The site on this putative glutaredoxin from Peptoniphilus poses a problem of charge. It is rich in carboxylates, with lysines and small nonpolar patches among them, and an antibody must compensate each charged group that it takes away from water.

Target sequence: MIRLYETPLCPDCIEAKKELREKNIPYEDINITETIGNLKEFMKLRDEHPAFDSVKEKGQIGVPAFIKEDGTVAFSVEEL

Starting antibody Fv: VH: QITLKESGPTLVKPTQTLTLTCTVSGFSLTDKAVHWIRQPPGKALEWLGVIYVSGDTKYNAAFMSRLTITKDNSKNQVVLTMNNMDPVDTATYYCARLATFSSALEYWGQGTLVTVSS VL: DIQMTQSPSSLSASVGDRVTITCKASQDIGYKLAWYQQKPGKAPKLLIEDANTRATGVPDRFSGSGYGTDFTFTISSLQPEDIATYFCQQKRRKPYTFGQGTKLEIK

Backbone model:
């Protein structure tokens, strides 16, 4: 199952969830602004995973982030 | 370095079918979607559609009845087919790819002008 | 579909001037607006993404602001190489839609 790190404060995240529902793609939702625990989980991922290197260089948050079952990261539904 | 390049005919007669090929380099079609956009001379850009990594497509409803986008991952090619061309379809056609972390179109081909006339 | 309306459609200014172009969305698009520069015979070049974030390698004289439906693009000090047409684009929802463009000329 895909893990989606997102926040409802991000318009891209809102649109991504809408598209996932339209395409019937199952996912686990991790709202990074709902709890400190979810934020810490995302920060650890963002700090350690090489897919986020360019995100960090640009000073961007990096959401929505889709973690596939094989551990690779996508940043849009178009990449699923 | 990431590049996209459009190729195909520059002149098409009314009612004919246009076929354009976008050849990509510096990224894989198994990793990134490709978008098609056109620009009639002196007018605004018009988004035509996208082919997803999965091969799924999404089209602008205004063109959906005559538009098909396909791809061949092994050839690094994305193909636009537009049926029943009309002089109003005269435009520069671009293929493009999104920026890595936004839905902004960062990487564009040079474009190809397609003229539709008798 | 979300319609994007730019103003002005054309603009003439001197080197060193501050230039402002506006873009209005027919629906709330949050931050999901990009600005492009297009020179004659060339593809558009991305300048600003997410309303206010400069793309890589874009000079800091280019800036953007706004949220919801009203957006502003600014060149703080116009340079001769900035002669181009500038477009906004909403990226909130497909189909993506573009403003009609603002043609910028140097006096």
């Amino acid at each position: 199952m895909i893990r989606l790190y997102e926040t409802p404060l991000c318009p891209d995240c809102i649109e991504a969830k809408k598209e996932l529902r339209e395409k019937n793609i199952p996912y686990e939702d991790i709202n990074i602004t709902e709890t400190i625990g979810n934020l810490k989980e995302f920060m650890k991922l963002r700090d350690e995973h090489p897919a986020f290197d360019s995100v960090k260089e640009k000073g961007q948050i990096g959401v929505p982030a889709f973690i596939k079952e094989d551990g690779t990261v996508a940043f849009s539904v178009e990449e699923l | 370095q990431i590049t996209l390049k459009e190729s195909g005919p520059t002149l098409v007669k009314p009612t004919q079918t246009l076929t354009l090929t976008c050849t990509v380099s510096g990224f894989s079609l198994t990793d990134k979607a490709v978008h098609w956009i056109r620009q009639p001379p002196g007018k605004a850009l018009e988004w035509l559609g996208v082919i997803y990594v999965s091969g799924d497509t999404k089209y602008n409803a205004a063109f959906m009845s005559r538009l098909t986008i396909t791809k061949d991952n092994s050839k690094n090619q994305v193909v636009l087919t537009m049926n029943n061309m009309d002089p109003v379809d005269t435009a520069t056609y671009y293929c493009a790819r999104l920026a890595t972390f936004s839905s902004a179109l960062e990487y564009w081909g040079q474009g190809t002008l397609v003229t539709v006339s008798s | 579909d979300i319609q994007m309306t730019q103003s002005p459609s054309s603009l003439s200014a001197s080197v060193g001037d501050r230039v402002t172009i506006t873009c209005k969305a027919s629906q709330d698009i949050g931050y999901k607006l990009a600005w492009y520069q297009q020179k004659p015979g060339k593809a558009p070049k991305l300048l600003i993404e997410d309303a206010n974030t400069r793309a890589t390698g874009v000079p800091d004289r280019f800036s953007g602001s706004g949220y919801g439906t009203d957006f502003t693009f600014t060149i703080s000090s116009l340079q001769p190489e900035d002669i181009a047409t500038y477009f906004c684009q909403q990226k909130r929802r497909k189909p993506y839609t573009f403003g009609q463009g603002t043609k910028l000329e140097i006096k």

Numbering is sequential along each chain, and antibody residues are labelled heavy or light. All structures and outcomes here are computed, and none has been confirmed by experiment.

## Mutant 1: light R92M

Light Arg92 rests against target Pro11, hydrogen-bonds to its backbone and forms a salt bridge with target Glu15. Our model suggests that R92M enhances recognition, so it joins the working design. Methionine only grazes those residues, but light Tyr31 now packs against Pro11. The lost charge may be affordable because light Arg93 also pairs with Glu15.

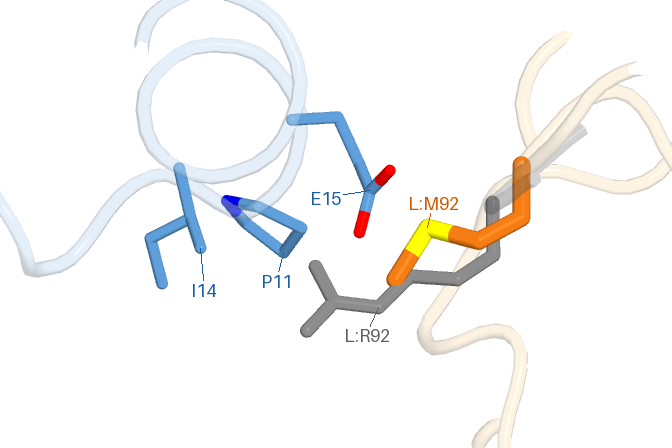
Light R92M near target Pro11, Ile14 and Glu15, with the old side chain gray, the new one orange and target residues blue. Throughout, dashed lines are the polar contacts of just the one model drawn; some don't hold up in repeat predictions, and the text doesn't count them.

## Mutant 2: light Y31F

Light Tyr31 lies against target Pro11 and hydrogen-bonds to target Asp12. With Y31F, predicted binding comes out far weaker than for the working design. No reliable pose emerges, but the edit removes only a hydroxyl, which suggests that this polar group matters.

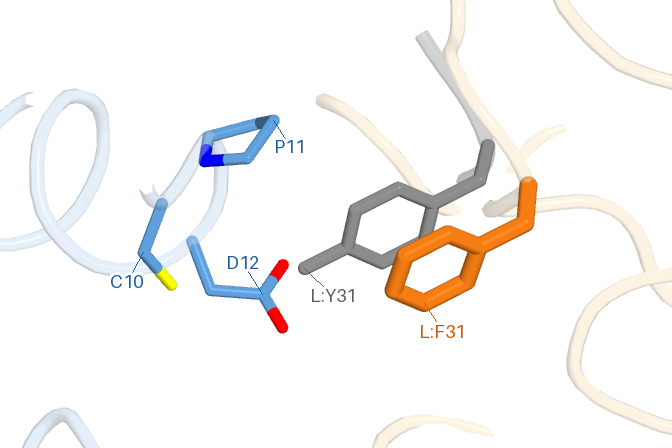
Light Y31F near target Cys10, Pro11 and Asp12.

## Mutant 3: heavy V50H

V50H enlarges heavy Val50, which just reaches target Glu78. This mutant is predicted to underperform the working design. Histidine presses against Glu78, and a backbone hydrogen bond between heavy Ser54 and target Leu80 disappears, perhaps because the extra bulk shifts the loop.

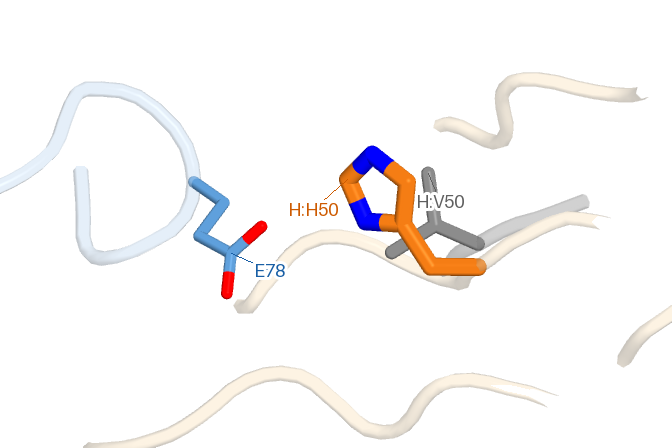
Heavy V50H near target Glu78.

## Mutant 4: heavy D56G

Heavy Asp56 forms a salt bridge with target Lys23. The prediction flags D56G as a possible affinity loss. The resulting pose is uncertain, though glycine cannot pair with lysine and may also loosen the loop.

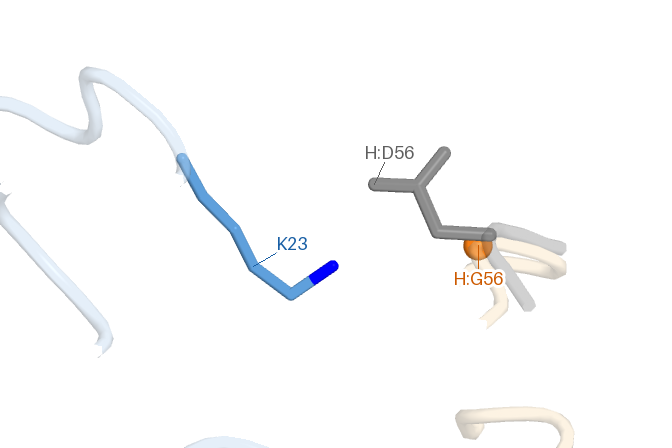
Heavy D56G near target Lys23.

## Mutant 5: light K32N

Light Lys32 lies against target Asp12 and pairs with its charge. On this prediction, K32N would make binding far weaker. The complex cannot be placed with confidence, but a short, neutral amide is probably a poor substitute for the salt bridge.

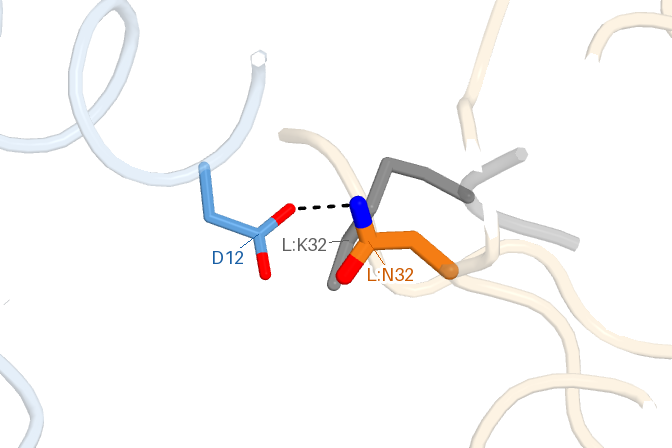
Light K32N near target Asp12.

## Mutant 6: light T56D

Light Thr56 brushes target Lys58. Introduced into the binder, T56D leaves predicted affinity about the same and is not kept. Aspartate does form a salt bridge with Lys58, but the attraction may only repay the cost of shedding water.

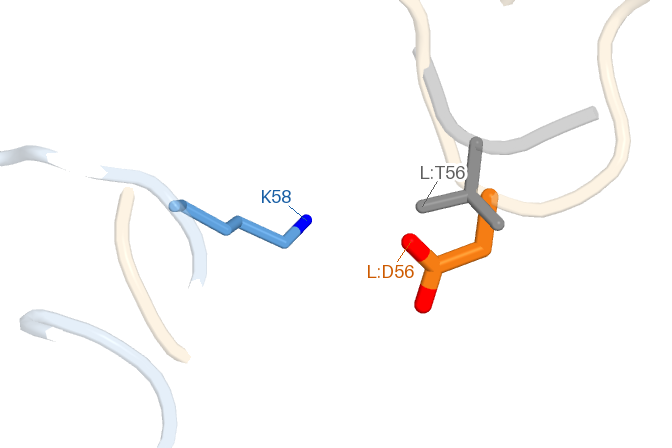
Light T56D near target Lys58.

## Mutant 7: heavy F101A

Heavy Phe101, in CDR-H3, leans on Ser54 and Val55 in a target helix. Our model suggests that F101A greatly enhances recognition, and the edit is carried forward. Alanine sits against target Phe75 instead. The large ring may have been obstructing a better fit, a reminder that a contact is not always a benefit.

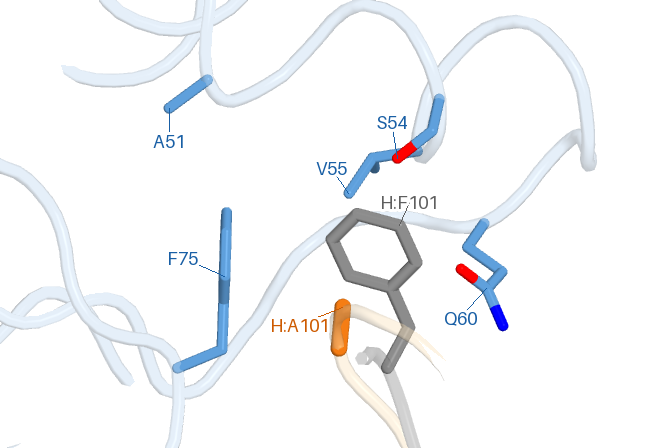
Heavy F101A near target Ser54, Val55 and Phe75.

## Mutant 8: heavy H35T

Heavy His35 hydrogen-bonds to target Glu78. With H35T, computed binding comes out far weaker than for the working design. Threonine makes no lasting contact, probably because it is too short. Elsewhere, light Met92 meets target Glu15 and light Lys94 pairs with target Glu19, but light Asp50 approaches the like charge of target Asp12, suggesting a shifted interface.

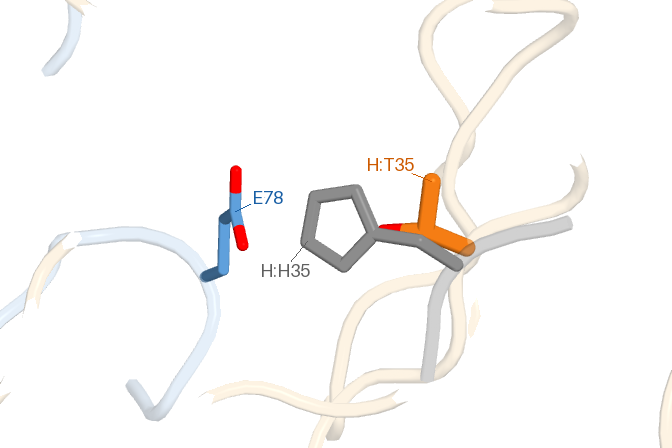
Heavy H35T near target Glu78.

## Mutant 9: heavy Y52W

Heavy Tyr52 lies across target Glu19, Lys23, Val77 and Glu78, and hydrogen-bonds to Glu19. Y52W is predicted to underperform the working design. Tryptophan keeps the other partners but loses Glu19, which pairs with light Lys94, and the heavy Ser54 backbone bond also goes. The larger ring apparently cannot replace tyrosine's hydroxyl.

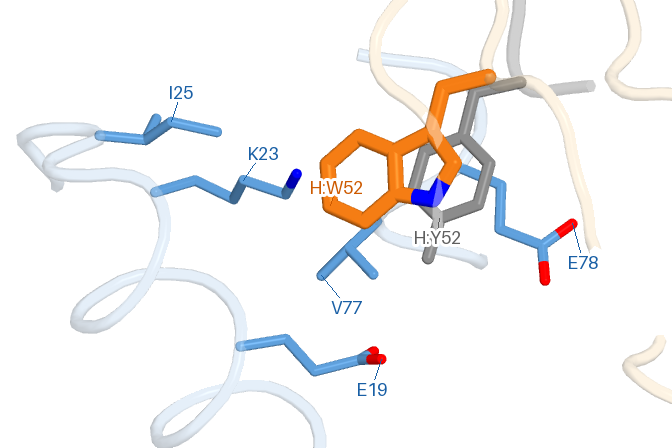
Heavy Y52W near target Glu19, Lys23, Val77 and Glu78.

## Mutant 10: heavy K32A

Heavy Lys32 forms a salt bridge with target Glu79. The model flags K32A for a possible large loss of affinity. Alanine has no stable contact with the target, so the missing charge pair is the likely cause.

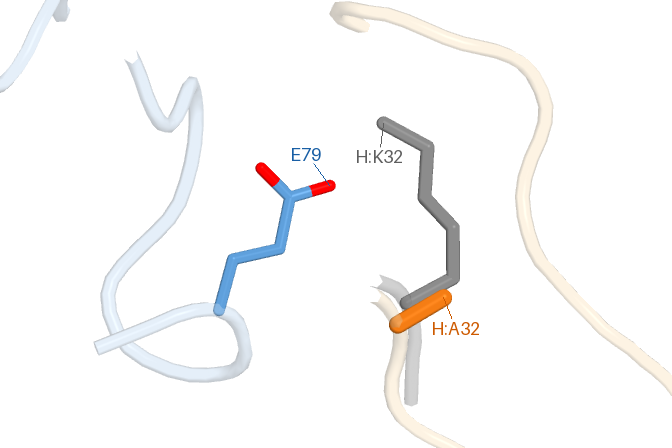
Heavy K32A near target Glu79.

## Mutant 11: heavy D31K

Heavy Asp31 makes only glancing contact with target Glu79. On this prediction, D31K would make binding essentially no different, and it is set aside. Lysine skims target Thr72 and Glu79, while light Arg93 no longer sits near the like charge of target Lys18. The edited position seems too peripheral for charge reversal to matter.

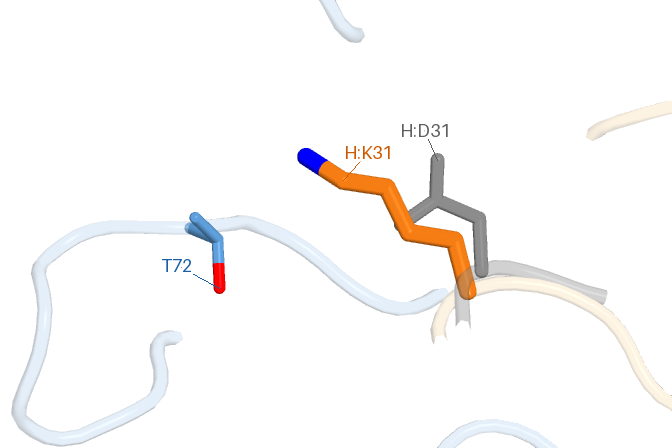
Heavy D31K near target Thr72.

## Mutant 12: heavy Y52N

Heavy Tyr52 spans target Glu19, Lys23, Val77 and Glu78. Introduced here, Y52N severely compromises predicted affinity. Asparagine retains only Glu78, and the heavy Ser54 backbone bond is lost. Both replacements forfeit the Glu19 hydrogen bond, so the larger penalty here probably reflects the missing ring.

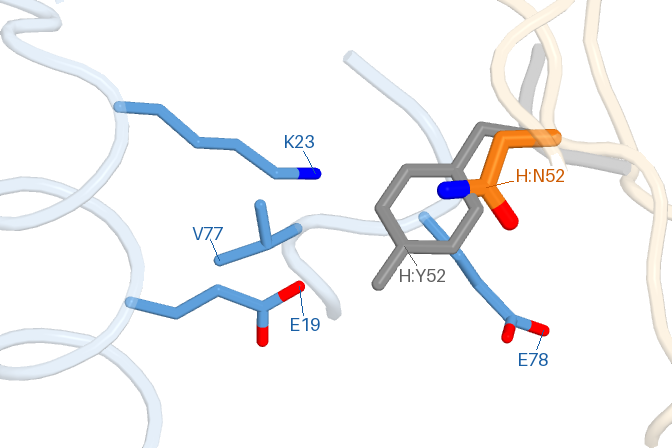
Heavy Y52N near target Glu19, Lys23, Val77 and Glu78.

## Mutant 13: heavy D31N

D31N neutralizes heavy Asp31, at the fringe of target Glu79. Our model suggests that it does not appreciably affect recognition, so aspartate stays. Asparagine makes the same faint contact, again consistent with a position indifferent to charge.

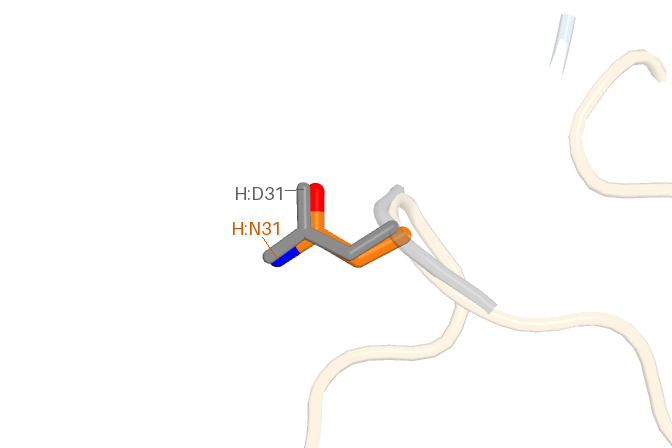
Heavy D31N, with no target residue close enough to be drawn.

## Mutant 14: light E49D

Light Glu49, a framework residue, grazes target Gln60. With E49D, predicted binding comes out about equal to the working design, which is left unchanged. The shorter side chain holds no consistent contact, but there was apparently little to lose.

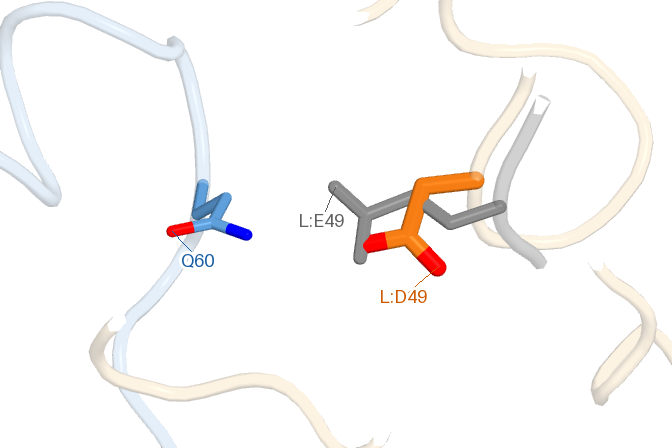
Light E49D near target Gln60.

## Mutant 15: heavy S54W

Heavy Ser54 shares a backbone hydrogen bond with target Leu80. S54W is predicted to fall far short of the working design. Tryptophan packs against target Ile25, Val77, Glu78 and Leu80, but the bond is gone. Light Met92 gains target Glu15 and light Lys94 gains target Glu19, as with heavy H35T, so the bulk may push the antibody into a poorer position.

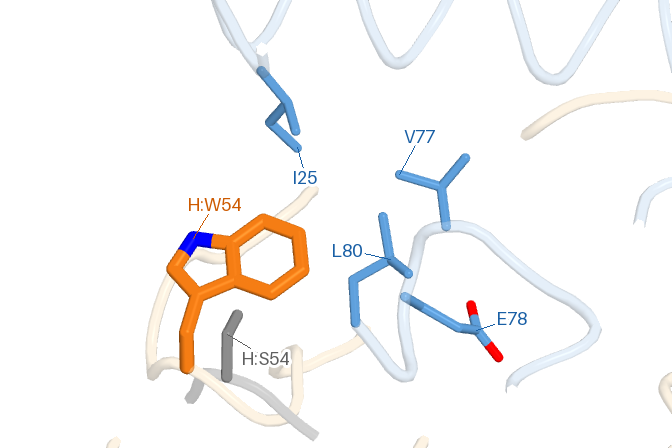
Heavy S54W near target Ile25, Val77, Glu78 and Leu80.

## Mutant 16: heavy L98R

Heavy Leu98, in CDR-H3, scarcely reaches target Glu78. The prediction flags L98R as a possible affinity gain, and it enters the working design. Arginine packs against target Ser76, and light Glu49 gains a hydrogen bond to target Gln60. The heavy Ser54 backbone bond is lost, as is the contact of heavy Ala101 with target Phe75. A long, positive side chain may suit this acidic neighborhood, although it forms no salt bridge with the target.

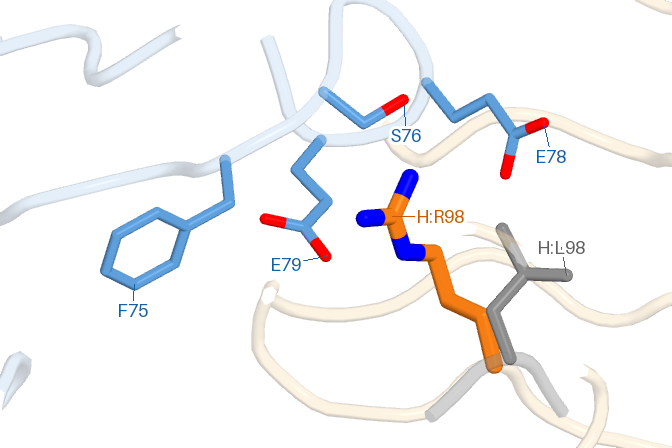
Heavy L98R near target Phe75, Ser76, Glu78 and Glu79.

## Mutant 17: heavy E106W

Heavy Glu106 lightly touches target Lys58. On this prediction, E106W would make binding weaker. Tryptophan finds no steady partner on the target. Heavy Ala101 regains target Phe75, but heavy Arg98 loses target Ser76 and light Glu49 loses its bond to target Gln60. The glutamate may therefore help indirectly, by positioning CDR-H3.

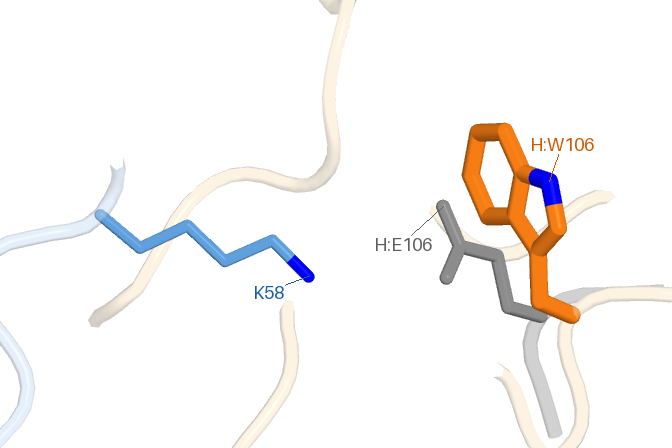
Heavy E106W near target Lys58.

## The resulting design

The best design combines light R92M, heavy F101A and heavy L98R. It is predicted to bind far better than the start, with a confidently modelled interface.

Final sequence: VH: QITLKESGPTLVKPTQTLTLTCTVSGFSLTDKAVHWIRQPPGKALEWLGVIYVSGDTKYNAAFMSRLTITKDNSKNQVVLTMNNMDPVDTATYYCARRATASSALEYWGQGTLVTVSS VL: DIQMTQSPSSLSASVGDRVTITCKASQDIGYKLAWYQQKPGKAPKLLIEDANTRATGVPDRFSGSGYGTDFTFTISSLQPEDIATYFCQQKMRKPYTFGQGTKLEIK

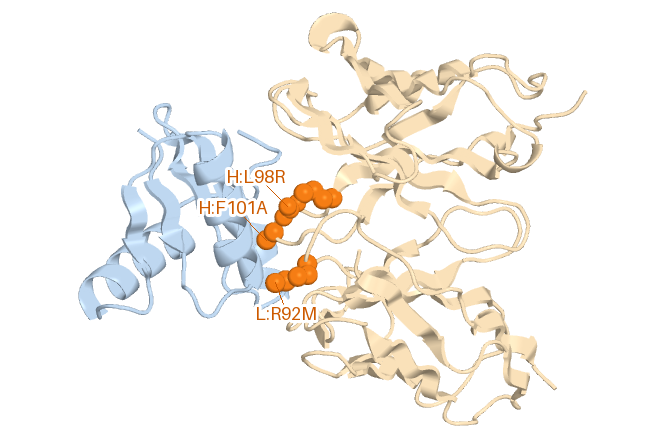
The whole final complex, with the target pale blue, the binder pale orange and side chains that differ from the start as orange spheres.

## What this target wants

The predictions favor positive side chains facing the target's carboxylates: light Lys32 at Asp12, heavy Lys32 at Glu79 and, though never varied, light Arg93 at Glu15 and light Lys94 at Glu78. Target Lys23 calls for the opposite charge, supplied by heavy Asp56. They also favor heavy His35 as a hydrogen-bond partner for target Glu78, and tyrosine at heavy 52 and light 31, where a ring alone does less well.

Around these, the preferred side chains are methionine at light 92 beside target Pro11, a small residue at heavy 101, and arginine at heavy 98 reaching target Ser76. Changing the charge at heavy 31 or light 56 offers little. The predictions argue against removing the central polar partners and against adding bulk at heavy 50, 54 or 106, even where a larger side chain touches more of the target.